# Minibinder variants against a Prolixibacter DUF4348 protein

The target was a DUF4348 domain-containing protein from Prolixibacter.

Target sequence: MGLLWLGLPGCHTKKEAVNASKTGQEETVTTKSKNKTVEDFDQFYNRFHADSTFQMSRLRFPIEGASVDVDGTEKWTKQNWLIMKTKIYDIDTTQYKVTYHKTPTEFTQHVWLPDTGFSSQIRFELVGKKWYLVYCLDENL

The starting design was a helical minibinder of 66 residues: MTELEQVKQKERQLMKDYLAKNPEAAEGADIGSDGQPNFRELLLFEPEFIAQMRPLLLEYREVLQQ

In silico complex, binder last:
Amino acid sequence: MGLLWLGLPGCHTKKEAVNASKTGQEETVTTKSKNKTVEDFDQFYNRFHADSTFQMSRLRFPIEGASVDVDGTEKWTKQNWLIMKTKIYDIDTTQYKVTYHKTPTEFTQHVWLPDTGFSSQIRFELVGKKWYLVYCLDENL
Amino acid sequence: MTELEQVKQKERQLMKDYLAKNPEAAEGADIGSDGQPNFRELLLFEPEFIAQMRPLLLEYREVLQQ
Repeated sequence: MGLLWLGLPGCHTKKEAVNASKTGQEETVTTKSKNKTVEDFDQFYNRFHADSTFQMSRLRFPIEGASVDVDGTEKWTKQNWLIMKTKIYDIDTTQYKVTYHKTPTEFTQHVWLPDTGFSSQIRFELVGKKWYLVYCLDENL
Repeated sequence: MTELEQVKQKERQLMKDYLAKNPEAAEGADIGSDGQPNFRELLLFEPEFIAQMRPLLLEYREVLQQ
């Protein structure tokens, strides 16, 4: 039986020095090395939180998810959208639980206050060459 | 009024009172045309607001779990 010859490249046996798994860290060399026309996520993310007019232009309606509280559930519209100003990296993690995950085409974030009904889940996606917010589920139960 | 509704009423009153006393927070909350406060940002960005609100959020969950 023949041997499939494919085990040589990509074997990253560099050790794991450290930390546990940090699932959200994904760097695609292709995206960073040749993409002067593809919008960089980190620059988009910073501007998204700093400029409300820019933020509104990057909401891809209809946004999936909803605003949920004890009085009911409401779909997102341009009129009821709540401007985001706090980046996930700036949240006080001594009180909140925060997770996020980044790929070349998607960034998800989830923040919640333990033992309460407060949570927020958001997804950004690369659509063409630009990043958009496409999902937001806010719960205040 | 149930105990859960009472706690939620306290939470809403605290938010209203905080915004009345802290107009810069209300402006930064980007309140929509229907006057609803941006509770997401108040909870995440205003440390004094979360410090006051957290006990009520925890009380709500404790009452819910009874």

The target's site combined strand residues, including V111, L113, F118, S120, D138 and N140, with loops around V70–D71, Q79–T86, I91–Y96, P114–G117 and L141.

All structures and binding effects described here were computed, not measured. Each trial mutated the best design so far, called the template, and was compared with it.

## Trial 1: R61H

R61 sat in binder helix 4. Its contacts were unknown, because the starting design could not be placed reliably on the target. Grafting R61H onto the template was predicted to improve its grip, and the mutation was kept. H61 rested against target D115 and T116, suggesting that a compact ring suited this loop better than a long, flexible arginine.

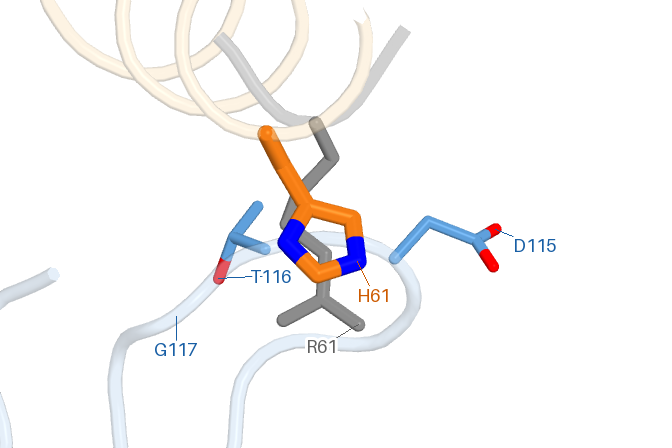
R61H with target D115, T116 and G117, showing the old side chain in gray, the new one in orange and target residues in blue. Here and below, any dashes link polar atoms that lie close in one sampled model; a bond that most other predictions lack is treated as absent in the text.

## Trial 2: E41S

E41, in binder helix 3, lay along target M84, K85 and T86, hydrogen bonding to the K85 and T86 backbone and the T86 side chain. In this binder, E41S was predicted to reduce binding sharply, and it was dropped. No dependable pose remained. Serine was probably too short to replace a carboxylate anchoring the helix to this loop.

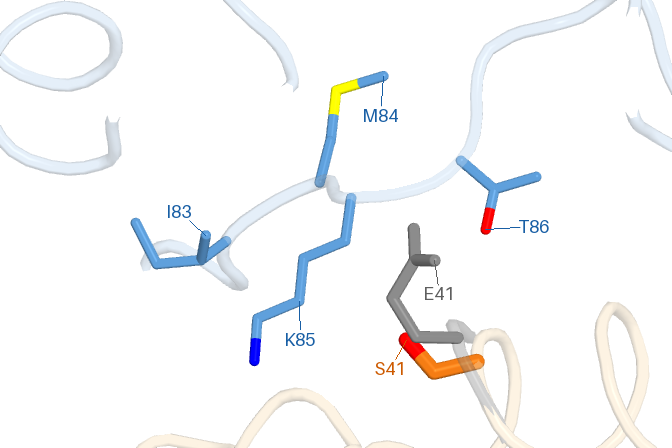
E41S with target I83, M84, K85 and T86.

## Trial 3: G32A/N38Q/F45S

In the binder's loop, G32 grazed target Q79, while N38 contacted target L82 and hydrogen bonded to the I83 backbone. F45, in helix 3, brushed target T86. With G32A/N38Q/F45S present, the binder's hold was expected to stay about the same, and the template was retained.

A32 and S45 made only glancing contacts, and Q38 had no steady partner. Binder R54 and L64 gained contacts as K8 and R12 lost them, so the changes may have offset each other.

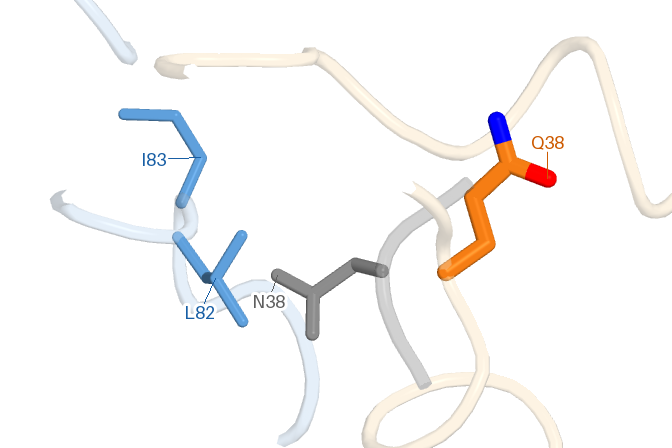
N38Q with target L82 and I83.

## Trial 4: G28R

G28, in binder helix 2, only just reached target K85. The modeled complex suggested that G28R tightened binding, and it joined the template. R28 hydrogen bonded to target T86 and, through its own backbone, to K85, while binder I50 gained contact with target L113. The added bonds plausibly reinforced the attachment to the loop already held by binder E41.

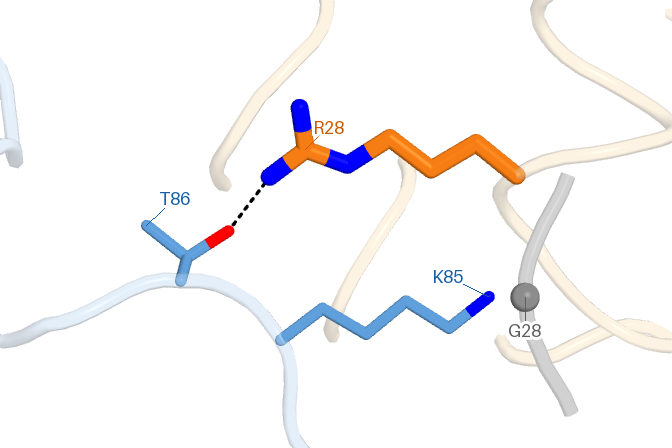
G28R with target K85 and T86, the old binder superimposed on the new pose.

## Trial 5: Y60K

Y60, in binder helix 4, leaned on target V70 and L141. Our model estimated that Y60K boosted binding greatly, and it was carried forward.

K60 kept the L141 contact and hydrogen bonded to target N140. Lysine may have fitted because it pairs a slim nonpolar stem with a hydrogen-bonding tip. The wider interface shifted too: binder E11 bonded to N140, binder L64 met V70, and binder K8 replaced R12 in a salt bridge with target D71. Binder S33 lost its bond to the target Q79 backbone.

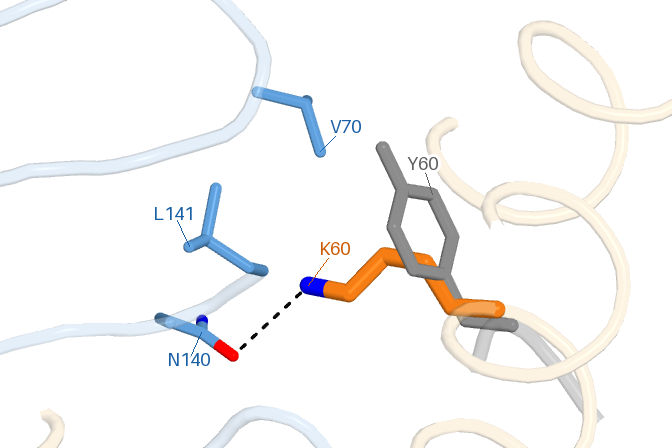
Y60K with target V70, N140 and L141.

## Trial 6: D34Q/F39K/L43W

Binder loop residue D34 skimmed target Q79 and N80. In helix 3, F39 contacted target F118 and N140, while L43 touched F118 and bonded through its backbone to target Y96. Grafting D34Q/F39K/L43W onto the template was predicted to loosen its grip severely, and the set was discarded.

Q34 remained peripheral, K39 had no stable contact, and W43 kept leucine's partners. Replacing an aromatic ring with a charge near F118, or adding bulk there, could explain the loss, but neither was tested alone.

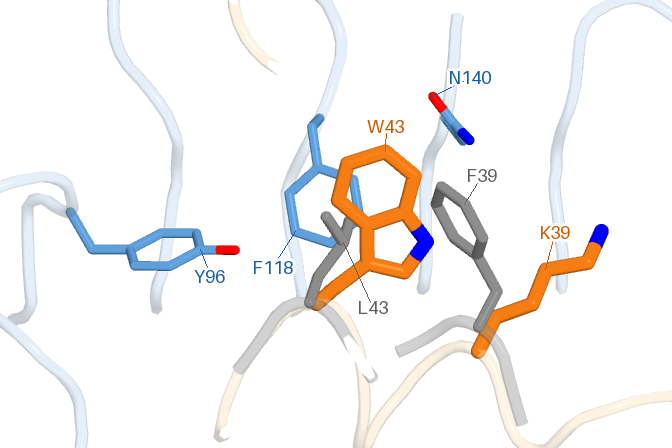
L43W and F39K with target Y96, F118 and N140.

## Trial 7: R40W

R40, in binder helix 3, formed a salt bridge with target D138 and a hydrogen bond to the L82 backbone. In this binder, R40W reduced predicted binding and was not kept. W40 spread over target F118, S119, S120 and D138, while binder E11 and F39 lost contact with target N140. The extra packing apparently did not repay the lost polar bonds.

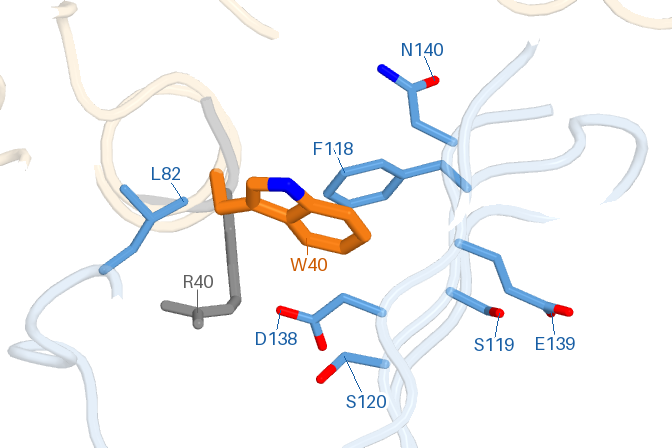
R40W with target L82, F118–S120 and D138–N140.

## Trial 8: L58I

L58, in binder helix 4, lay against target D115 and T116. With L58I present, the binder's hold was expected to remain much the same, so the template kept leucine. I58 retained only the D115 contact, which suggested that touching T116 from this position mattered little.

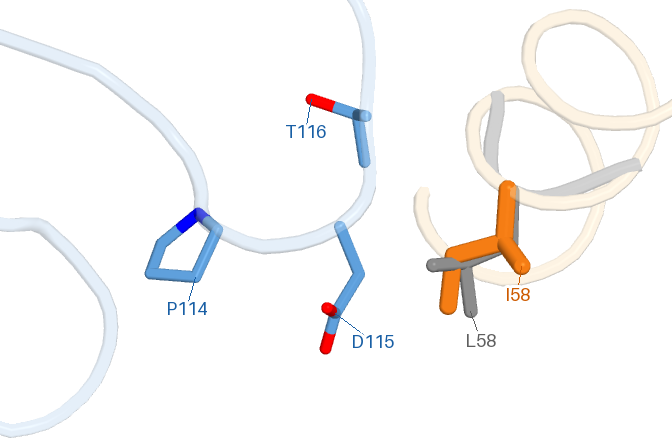
L58I with target P114, D115 and T116.

## Trial 9: H61Y

Binder H61 covered target D115, T116 and G117. The modeled complex suggested that H61Y hardly changed binding, and histidine stayed. Y61 kept those contacts and also reached target L141. Either ring seemed adequate for this loop, with no evident benefit from the longer reach.

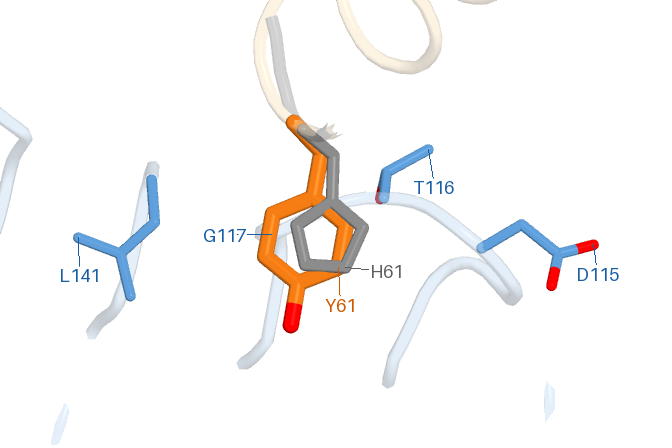
H61Y with target D115, T116, G117 and L141.

## Trial 10: R40A

R40A removed the binder side chain that linked target D138 and the L82 backbone. Our model estimated that it diminished binding, and arginine was retained. A40 touched only target F118, and binder E11 and F39 again lost target N140. Since both small and large replacements fared worse, missing polar bonds were a likelier cause than size.

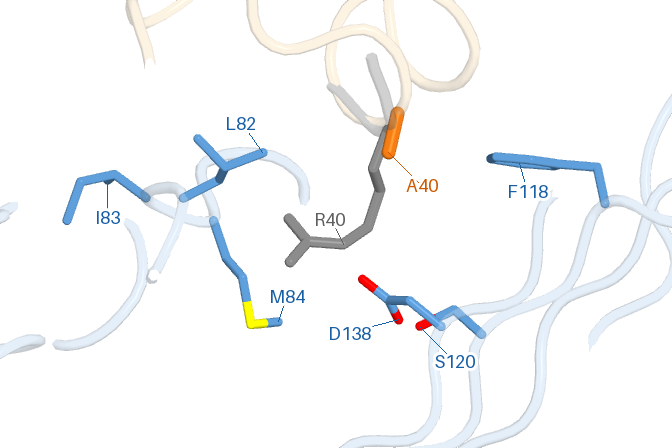
R40A with target L82–M84, F118, S120 and D138.

## Trial 11: E41Q

E41Q put a neutral amide in place of the binder carboxylate nestled against target M84, K85 and T86. Grafting it onto the template loosened the predicted grip, so it was dropped. Q41 still bonded to the K85 backbone and T86 side chain, but lost M84 and the T86 backbone bond. Together with E41S, this implied that the loop favored both glutamate's length and its two acceptor oxygens.

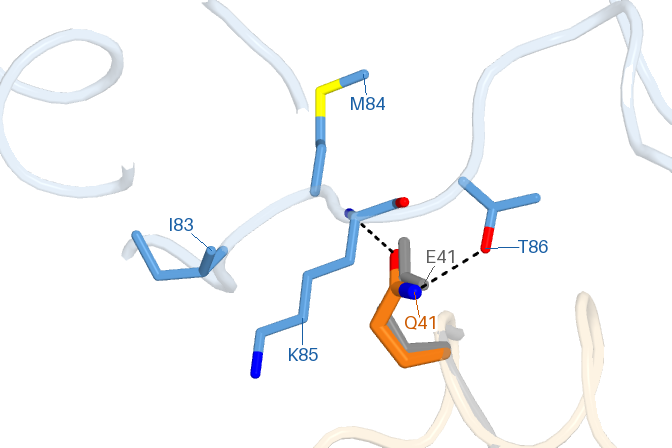
E41Q with target I83, M84, K85 and T86.

## Trial 12: D34P

D34, in the binder's loop, made faint contact with target Q79 and N80. In this binder, D34P did not appreciably alter predicted binding and was not adopted. P34 had no lasting target contact. Tolerance of a rigid proline suggested that this position contributed little.

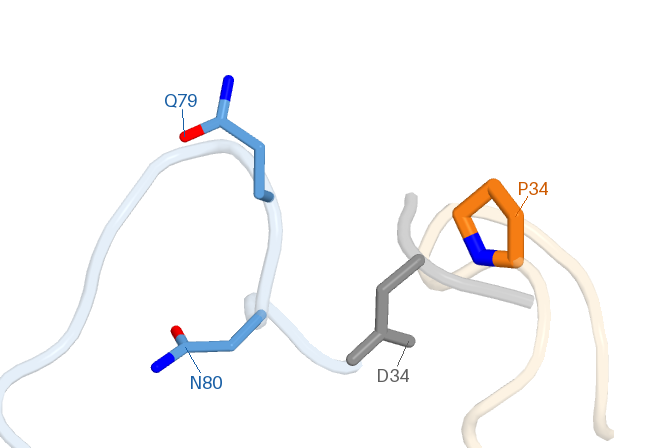
D34P with target Q79 and N80.

## Trial 13: L58M

L58M placed a flexible, unbranched side chain where the binder's leucine met target D115 and T116. With it present, the hold was expected to stay roughly level, and the template was unchanged. M58 contacted only D115, as isoleucine had, so the position appeared to accept several similarly sized nonpolar residues.

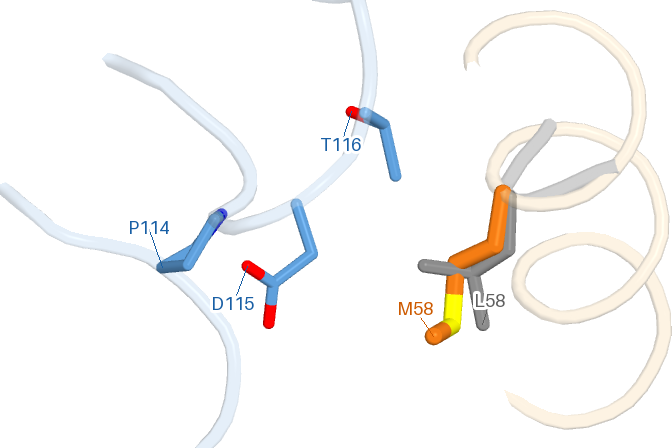
L58M with target P114, D115 and T116.

## Trial 14: S33M/F39L/L57K

Binder S33 grazed target Q79 from the loop, F39 contacted target F118 and N140, and L57 in helix 4 rested on target T116. The modeled complex suggested that S33M/F39L/L57K loosened binding greatly, and the set was rejected.

M33 had no steady partner, L39 only brushed N140, and K57 still met T116. Binder R54 lost target L113, although some new contacts formed elsewhere. As in trial 6, a large loss accompanied replacement of F39, hinting at a role for its ring without isolating it.

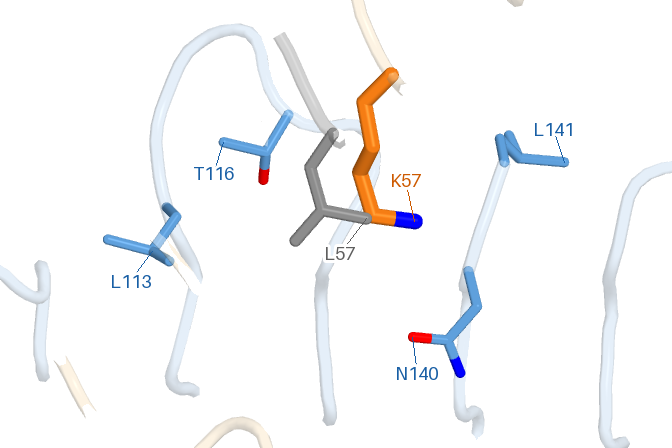
L57K with target L113, T116, N140 and L141.

## Trial 15: R40D

R40D reversed the charge of the binder residue paired with target D138 and bonded to the L82 backbone. Our model estimated that it diminished binding, and it was not kept. D40 touched target F118 and put a negative charge near D138, while binder E11 and F39 again lost target N140. Repulsion may have contributed, but the neutral replacements fared similarly, pointing mainly to lost polar bonds.

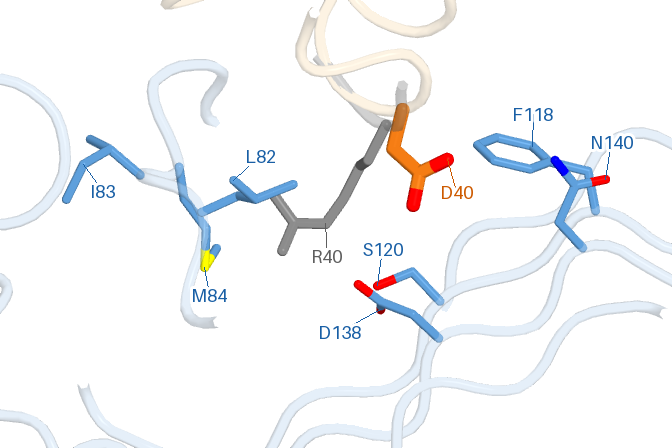
R40D with target L82–M84, F118, S120, D138 and N140.

## Trial 16: I50A

I50, in binder helix 4, sat against target Y96. Grafting I50A onto the template was predicted to improve its grip, and it was adopted. A50 still contacted Y96, and binder R40 gained contacts with target M84 and F118. Binder E11 and F39 lost target N140, and binder H61 lost target D115. The smaller side chain may have let the helices settle differently, though the contacts did not clearly explain the gain.

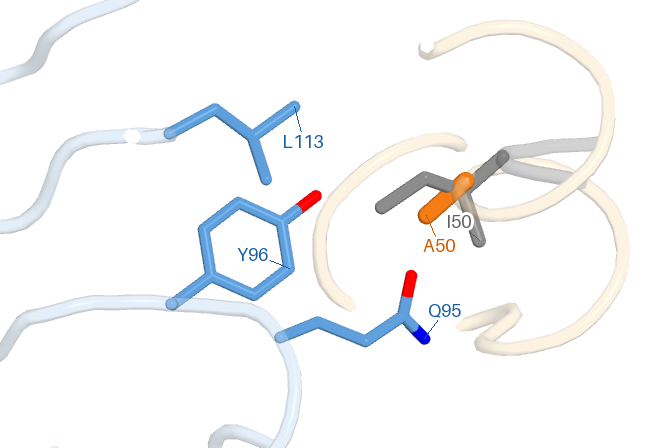
I50A with target Q95, Y96 and L113.

## Trial 17: D30G/F45S/L58I

Binder loop residue D30 skimmed target I83 and K85, F45 brushed target T86, and L58 contacted target D115 and T116. In this binder, D30G/F45S/L58I boosted predicted binding, and all three were carried forward.

G30 and S45 remained marginal, and I58 touched D115. Binder S33 bonded to the target Q79 backbone and binder R54 formed a salt bridge with D115, while binder R28 lost its T86 bond. The benefit was probably indirect and could not be assigned to any one mutation.

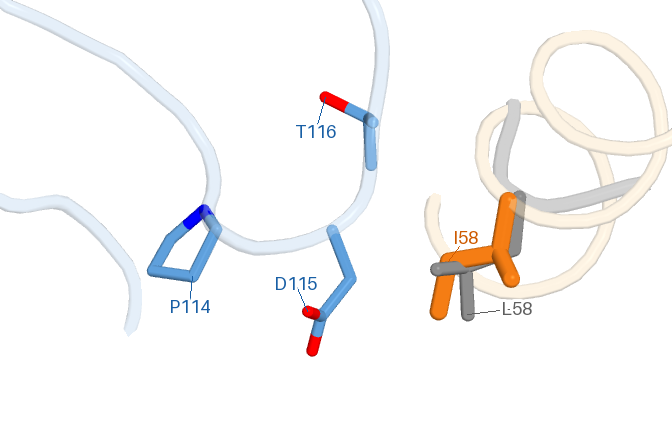
L58I with target P114, D115 and T116.

## Trial 18: R40Y/P47T/A51H

Binder R40 now touched target M84, hydrogen bonded to S120 and paired with D138. P47 and A51, in binder helix 4, bonded through their backbones to target Q95. With R40Y/P47T/A51H present, the hold was expected to change little, and the template stood.

T47 and H51 kept the backbone bonds. Y40 lay against target F118, D138 and N140 and hydrogen bonded to the E139 and N140 backbone. These bonds may have substituted for arginine's, although the accompanying mutations left that uncertain.

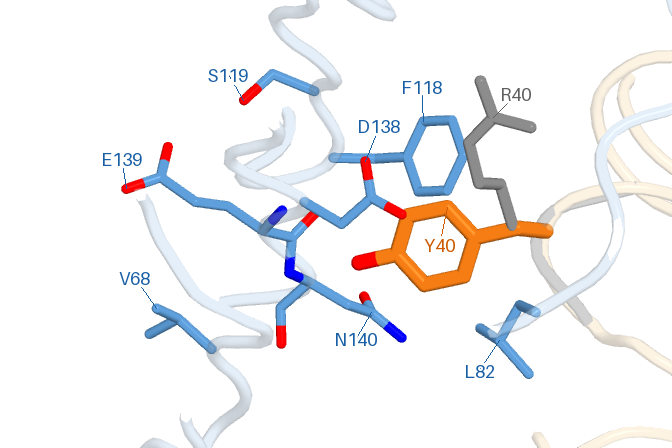
R40Y with target V68, L82, F118, S119 and D138–N140.

## The best design and what the target favored

The best design came from trial 17 and carried G28R/D30G/F45S/I50A/L58I/Y60K/R61H. It ranked far above the start in predicted binding, and its interface was modeled with confidence.

Final sequence: MTELEQVKQKERQLMKDYLAKNPEAAERAGIGSDGQPNFRELLLSEPEFAAQMRPLLIEKHEVLQQ

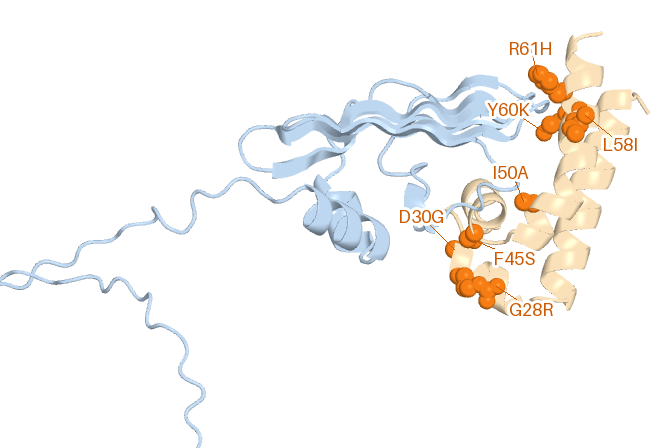
The whole final complex, with the target in pale blue, the binder in pale orange and side chains that differ from the start as orange spheres.

The predictions favored an interface carried by binder helices 3 and 4. In helix 3, they preferred glutamate at 41 for the target's K85–T86 loop, and a residue at 40 able to make polar bonds around target D138, meaning arginine or possibly tyrosine. Binder L43 and L44 supplied nonpolar contact around target F118, although L44 was never varied.

In helix 4, they favored a small residue at 50 against target Y96, a medium nonpolar one at 58, lysine at 60 for target N140, and a ring at 61 over target T116 and G117. Binder R54 paired with target D115. Outside these helices, arginine was preferred to glycine at 28, and binder K8 paired with target D71.

The predictions argued against shortening or neutralizing binder E41, and against removing the polar bonds at position 40 without replacing them. Replacing binder F39 also looked risky, although that evidence came only from combined mutations.